Mutations in a nanobody against the RelE toxin

The target was the addiction module toxin RelE from an unclassified member of the Elusimicrobiota, possibly a single domain of that protein.

Target sequence: MTIGYYPGWLTGFVRDELNELRNDGQRKKAAAKIDFDLHMLETTWPRPQFVSIKSLKGHEPLYELIREYQGIAYRVFFCAKGQEIWLLHVIEKKKQKTPAGDLNLAFDRMQDVLNGKVRRP

Starting nanobody (VHH): QVQLQESGGGLVQAGGSLRLSCAASGTLSNVIAMGWYRQAPGKEREFVAAIFLDGDTDYADSVKGRFTISRDNAKNTVYLQMNSLKPEDTAVYYCAVLKLSASGDSYYQYWGQGTQVTVSS

Here is the predicted structure of the unmutated complex.
């Protein structure tokens, strides 16, 4: 499997957010763990190992990867299409549930991927 | 670009201990983590343990409590202390380094050549 970023595949919102985390002295350690998890996702999908992943009921086939670090939950929303894993949205919440707005945003972006409105270049 | 040299493998009786070492050299910028994987004959390569630059560690469930990963930052060397060894731990053990691309959009994993660990009953 190969990871790409909504909407540009080589560029996108999750890529920009991850770069911000990596460059932030308070969050770069969490970013490293998320990067490790995304590598494991890329190498083990569709039978993910050593990562925390949830299927989002009512929003199939949307998934979230969850990394907890120091009381903060980092959630990366993704979908699979063929040999592609599309990273759709990422949130950082201090012990909060996923807001419906973030869930709906990720779901709409997934539909753009699955419907072919967004493609690998 | 990254060279990895494992050592410390060998034959040991069940219940015994071994310590593996991995010396890393070359271009070590943008390292996310260093770690160990293993592959038994006829099986897929599986994750064993990882250590991050901040010193945090992660383990496969099958080795938790028996194996300890550690690092000497000055020597760019990673160790795997393996205690209470079982015949099921018999495998080739590979050192690995995970790097992030300079653009932050791709992951590169580098592998050593492996060291054999054989646990006799």
């Amino acid at each position: 499997m190969t990871i790409g970023y909504y909407p540009g595949w080589l560029t996108g919102f999750v890529r920009d957010e991850l770069n911000e985390l990596r460059n932030d002295g308070q969050r770069k350690k969490a970013a490293a763990k998320i990067d490790f998890d995304l590598h494991m996702l890329e190498t083990t999908w569709p039978r993910p190992q050593f990562v925390s992943i949830k299927s989002l009921k009512g929003h199939e086939p949307l998934y979230e990867l969850i990394r907890e670090y120091q009381g903060i939950a980092y959630r990366v929303f993704f979908c699979a299409k063929g040999q592609e894993i599309w990273l759709l949205h990422v949130i950082e919440k201090k012990k909060q549930k996923t807001p419906a707005g973030d869930l709906n945003l990720a779901f709409d972006r997934m539909q753009d991927v699955l419907n072919g409105k967004v493609r690998r270049p | 670009q990254v060279q990895l040299q494992e050592s410390g493998g060998g034959l040991v009786q069940a219940g015994g201990s071994l310590r593996l070492s991995c010396a890393a050299s070359g271009t070590l910028s943008n390292v996310i983590a260093m770690g160990w994987y293993r592959q038994a004959p006829g099986k897929e390569r599986e994750f064993v343990a990882a250590i991050f630059l901040d010193g945090d560690t992660d383990y496969a469930d099958s080795v938790k409590g028996r194996f300890t990963i550690s690092r000497d930052n000055a020597k760019n060397t990673v160790y795997l202390q393996m205690n209470s060894l079982k015949p099921e731990d018999t495998a080739v053990y590979y050192c690995a380094v995970l790097k992030l691309s300079a653009s932050g959009d791709s992951y590169y994993q580098y592998w050593g050549q492996g060291t054999q660990v054989t646990v006799s009953s």

The site on RelE centered on a helical face carrying A32, K33, D35, F36 and H39, flanked by R15, R22 and the strand residues Y5 and R67. Residues were numbered sequentially along each chain, not by an antibody scheme. All structures and outcomes came from a model's predictions, and nothing was measured at the bench.

With the starting nanobody as the baseline, the first mutant was I32M in CDR1, where the isoleucine rested against the target's A32 and D35. It ranked far lower. The model could not place it reliably on RelE. Methionine is longer, unbranched and more flexible, so it may have fitted poorly into a space that suited a compact side chain.

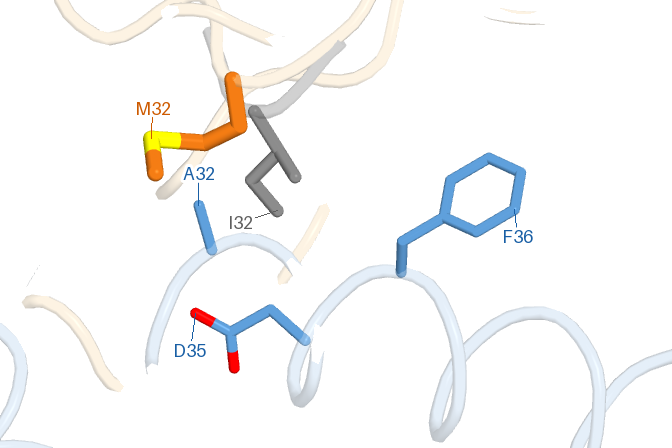
I32M laid onto the baseline pose near the target's A32, D35 and F36, with the old side chain gray, the new one orange and target residues blue. Each close-up shows one of several predicted models, with close polar atoms joined by dashes; the discussion ignores those that don't recur across predictions.

The next mutant paired L98S and D105Y in CDR3. L98 lay against the target's F36 and H39, while D105 touched the target's Y5 and hydrogen-bonded to it through the backbone. The pair was a much poorer predicted binder. S98 made a hydrogen bond to H39 but left F36, which the binder's I32 now touched. Y105 kept the Y5 contacts and reached the target's L10 and R15. Lost nonpolar cover over F36 was a plausible cost, though the mutations could not be judged separately.

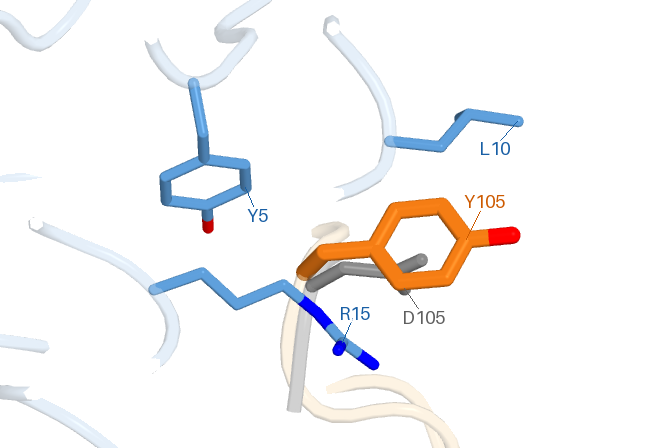
D105Y with the target's Y5, L10 and R15.

A50F and D56Q changed CDR2, where A50 sat against the target's F36 and D56 against its K33. Together they were predicted to destabilize the complex severely. No dependable binding mode emerged. A phenyl ring may have crowded F36, and glutamine removed a negative charge beside a lysine, so either could have been responsible.

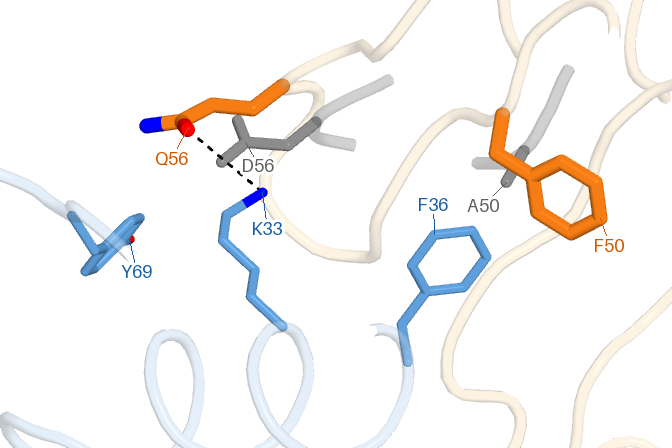
A50F and D56Q near the target's K33, F36 and Y69.

I32L and D56N replaced the binder residues touching the target's A32 and D35, and its K33, respectively. This mutant ranked far below the baseline, and its placement was uncertain. Both changes looked conservative, but leucine branches farther from the backbone than isoleucine, and asparagine keeps the shape of aspartate without the charge. Either small difference might have mattered.

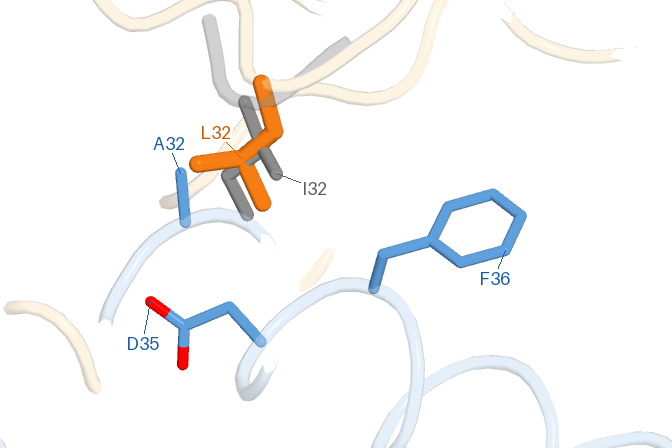
I32L beside the target's A32, D35 and F36.

I32W put an indole ring in place of the isoleucine that met the target's A32 and D35. It was predicted to be highly damaging. The model settled on no convincing complex, suggesting that there was too little room against the helix for such a ring.

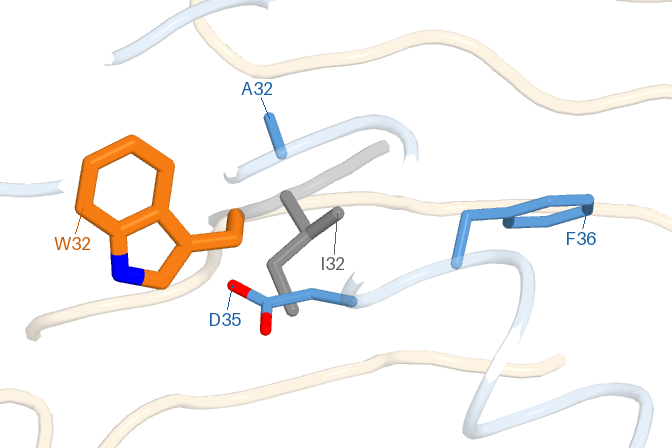
I32W with the target's A32, D35 and F36.

I32M was then combined with F52W in CDR2. I32 touched the target's A32 and D35, and F52 spanned its A32, K33 and F36. The combination ranked far lower and could not be positioned with confidence. Because I32M had done the same alone, this said little about tryptophan at 52, except that it offered no rescue.

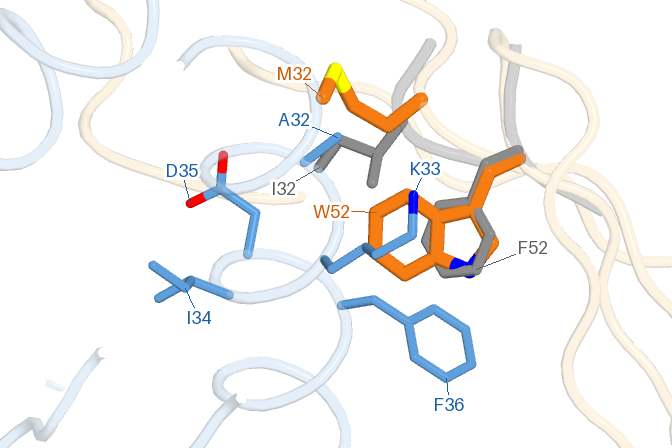
I32M and F52W laid onto the baseline pose, with target residues A32 through F36.

D105S shortened the CDR3 residue that leaned on the target's Y5 and bonded to it through the backbone. It was a better predicted binder and became the baseline. Serine kept the same contacts, so these did not explain the gain. A backbone hydrogen bond needs no particular side chain, and a small neutral one may have been easier to accommodate beside the tyrosine ring than a carboxylate.

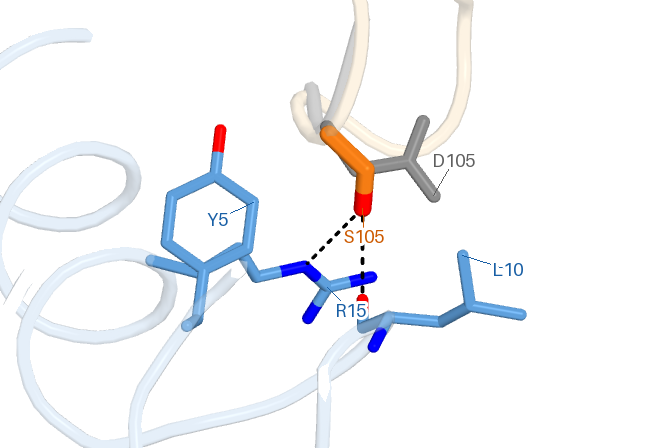
D105S near the target's Y5, L10 and R15.

L98P replaced the CDR3 leucine lying against the target's F36 and H39. The mutation was predicted to destabilize the complex greatly. No reliable pose was found. Proline lacks both the reach of leucine and a backbone NH, so it may have weakened the packing and distorted the base of the loop.

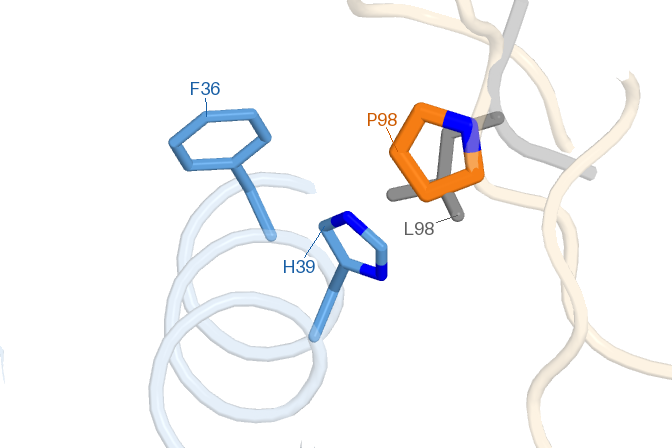
L98P with the target's F36 and H39.

I32Y and S105Q altered the binder's contact with the target's A32 and D35 and its contact with Y5. This was a far poorer predicted binder, with no trustworthy placement. Given the result for tryptophan, the ring at 32 was the likelier cause, although glutamine at 105 was never tested alone.

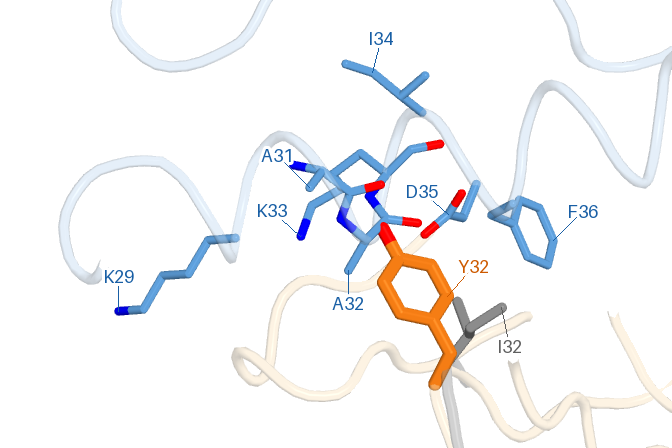
I32Y laid onto the baseline pose, with the target's K29 and A31 through F36.

D54N in CDR2 came with L100I in CDR3, the old residues touching the target's K29 and R22, respectively. The pair was predicted to be tolerated, with no clear change, and was not kept. Both contacts survived, and the binder's S103 gained a backbone hydrogen bond to the target's N19. These positions apparently had room for close relatives of their original residues.

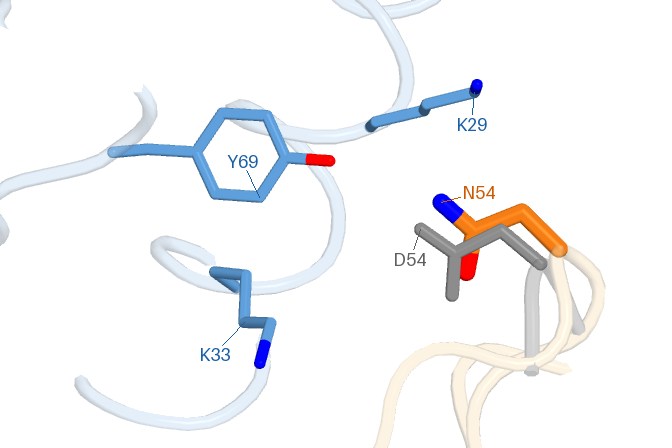
D54N near the target's K29, K33 and Y69.

L100I was also tried with K99L in CDR3. L100 lay along the target's R22, while K99 had no lasting contact with RelE. The mutant ranked level with the baseline, which stayed in place. L99 still made no consistent contact, I100 stayed on R22, and the bond from the binder's S103 to the target's N19 reappeared. Added hydrophobicity at 99 probably had no target surface to act on.

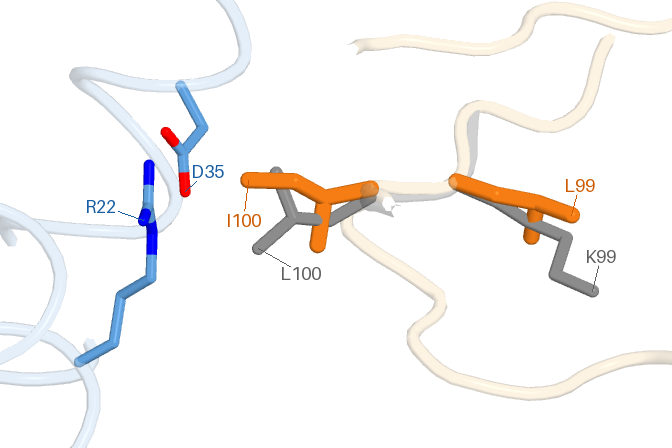
K99L and L100I with the target's R22 and D35.

G104R added a long, charged side chain to CDR3 where glycine made a backbone hydrogen bond to the target's R22. It was predicted to be neutral and was not carried forward. R104 lost that bond, but lay against the target's N19 and hydrogen-bonded to its N23. The exchange seemed to be an even one.

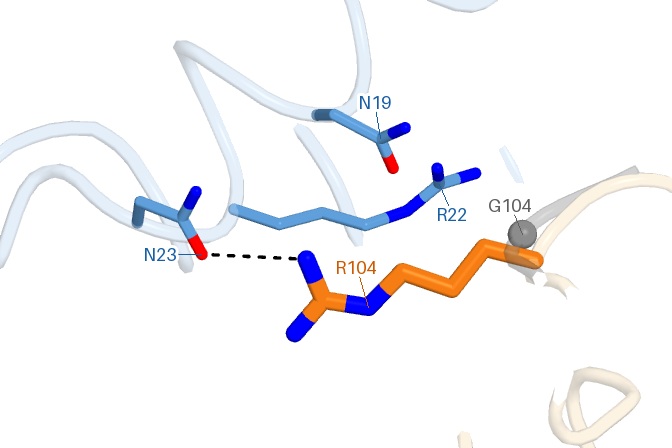
G104R beside the target's N19, R22 and N23.

L98W enlarged the CDR3 residue covering the target's F36 and H39. It ranked far lower. Tryptophan still touched both, but the surroundings shifted: the binder's I32 left the target's A32 for F36, its Y107 reached the target's I3, and its Y108 made a backbone hydrogen bond to H39. The ring may have pushed the interface out of its preferred fit, which the added contacts did not make up for.

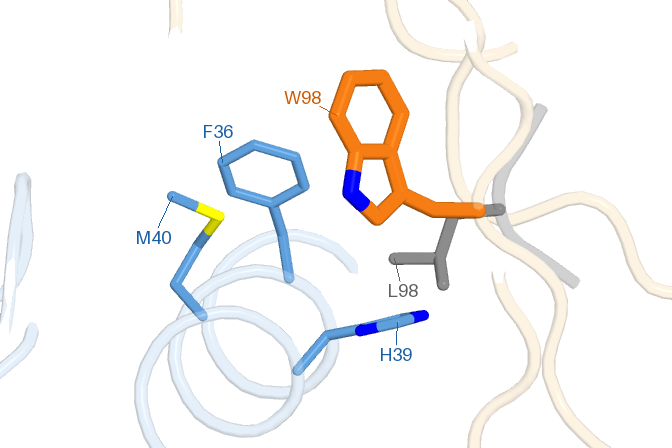
L98W with the target's F36, H39 and M40.

D56M and S105R came together. In the baseline, D56 touched the target's K33 and hydrogen-bonded to its Y69, while S105 rested on its Y5. The pair was predicted to be very damaging. M56 touched the target's K29, K33 and Y69 but lost the hydrogen bond. R105 kept the backbone bond to Y5, while its side chain moved onto the target's L10 and R15, bringing like charges together. That repulsion and the missing acid near K33 were both plausible causes.

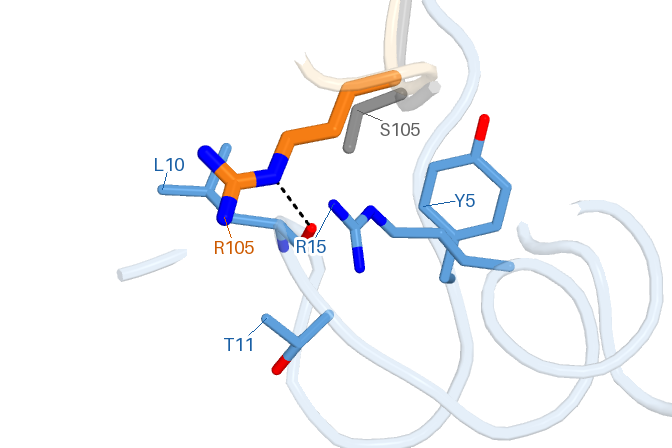
S105R near the target's Y5, L10, T11 and R15.

D58E in CDR2 was paired with S106R in CDR3. D58 formed a salt bridge with the target's R67, and S106 only grazed its Y5. The combination was predicted to be advantageous and became the baseline. E58 kept the salt bridge, R106 hydrogen-bonded to the backbone of the target's I3, and the binder's S103 bonded to the target's N19. Arginine's reach to the strand was an attractive explanation, but the longer acid may also have helped, and neither was tested alone.

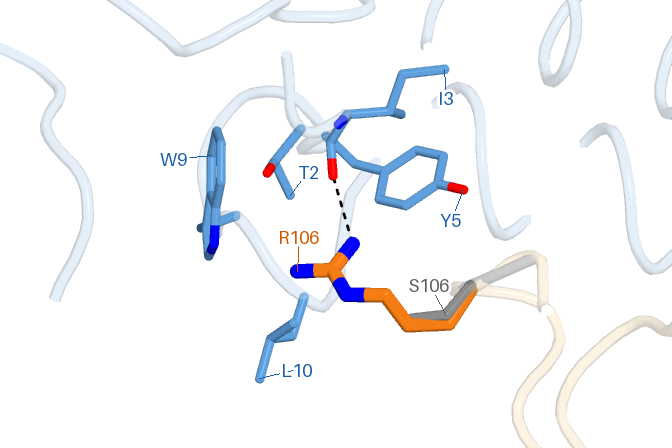
S106R with the target's T2, I3, Y5, W9 and L10.

I32T and F52L shrank the binder residues that met the target's A32 and D35, and its A32, K33 and F36, respectively. The mutant ranked lower and was not kept. T32 only brushed D35, and L52 held K33 and F36 but left A32. The binder's E58 gained a salt bridge to K33 and contact with F36. Meanwhile, the salt bridges from the binder's E44 to R47 and D54 to K33 disappeared, as did the hydrogen bond from its D56 to Y69. Uncovering A32 may have let the nanobody shift.

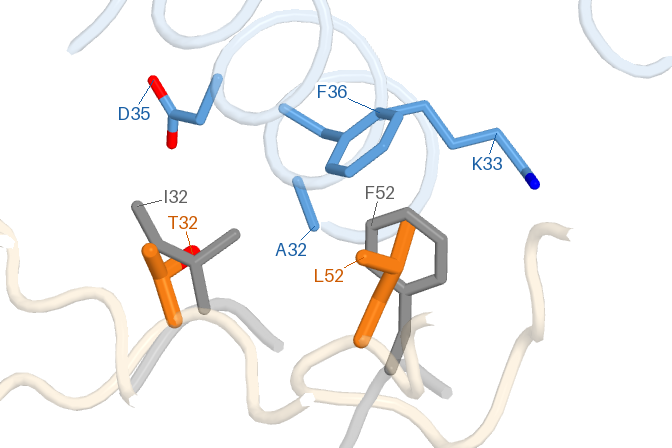
I32T and F52L near the target's A32, K33, D35 and F36.

The best design overall carried D58E, D105S and S106R. It ranked far above the starting nanobody, and its interface was predicted with confidence.

Final nanobody: QVQLQESGGGLVQAGGSLRLSCAASGTLSNVIAMGWYRQAPGKEREFVAAIFLDGDTEYADSVKGRFTISRDNAKNTVYLQMNSLKPEDTAVYYCAVLKLSASGSRYYQYWGQGTQVTVSS

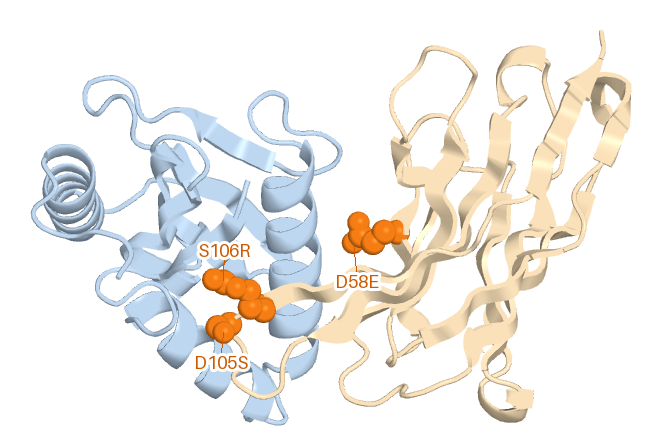
The final complex, with RelE pale blue, the nanobody pale orange and the side chains that differ from the start as orange spheres.

The predictions favored a closely fitted nonpolar center. The binder's F47, A50, F52 and L98 surrounded the target's F36, with I32 against A32 and D35. Isoleucine at 32 and leucine at 98 outranked every alternative tried, and single mutations showed that methionine or tryptophan at 32, and proline or tryptophan at 98, should be avoided. Support for a small residue at 50 and phenylalanine at 52 came only from paired mutations. Beside this center, the binder's Y107 and Q109 hydrogen-bonded to the target's D35 and H39, and its framework residues Y37, F47 and A60 covered the target's M40 and F50, although none of these was varied.

Around the edge, the predictions favored acids facing the target's basic residues: D54 and D56 at K33, E58 at R67 and E44 at R47. Every mutant lacking D56 ranked far lower, though always with a second mutation, whereas asparagine at 54 was tolerated. In CDR3, the favored arrangement was a small, neutral serine at 105 against the target's Y5 and a long hydrogen-bond donor at 106 reaching the backbone of its I3. Larger residues at 105 appeared only in low-ranking pairs, and a positive charge there risked repulsion from the target's R15. Positions 99, 100 and 104 accepted the changes tried without predicted gain.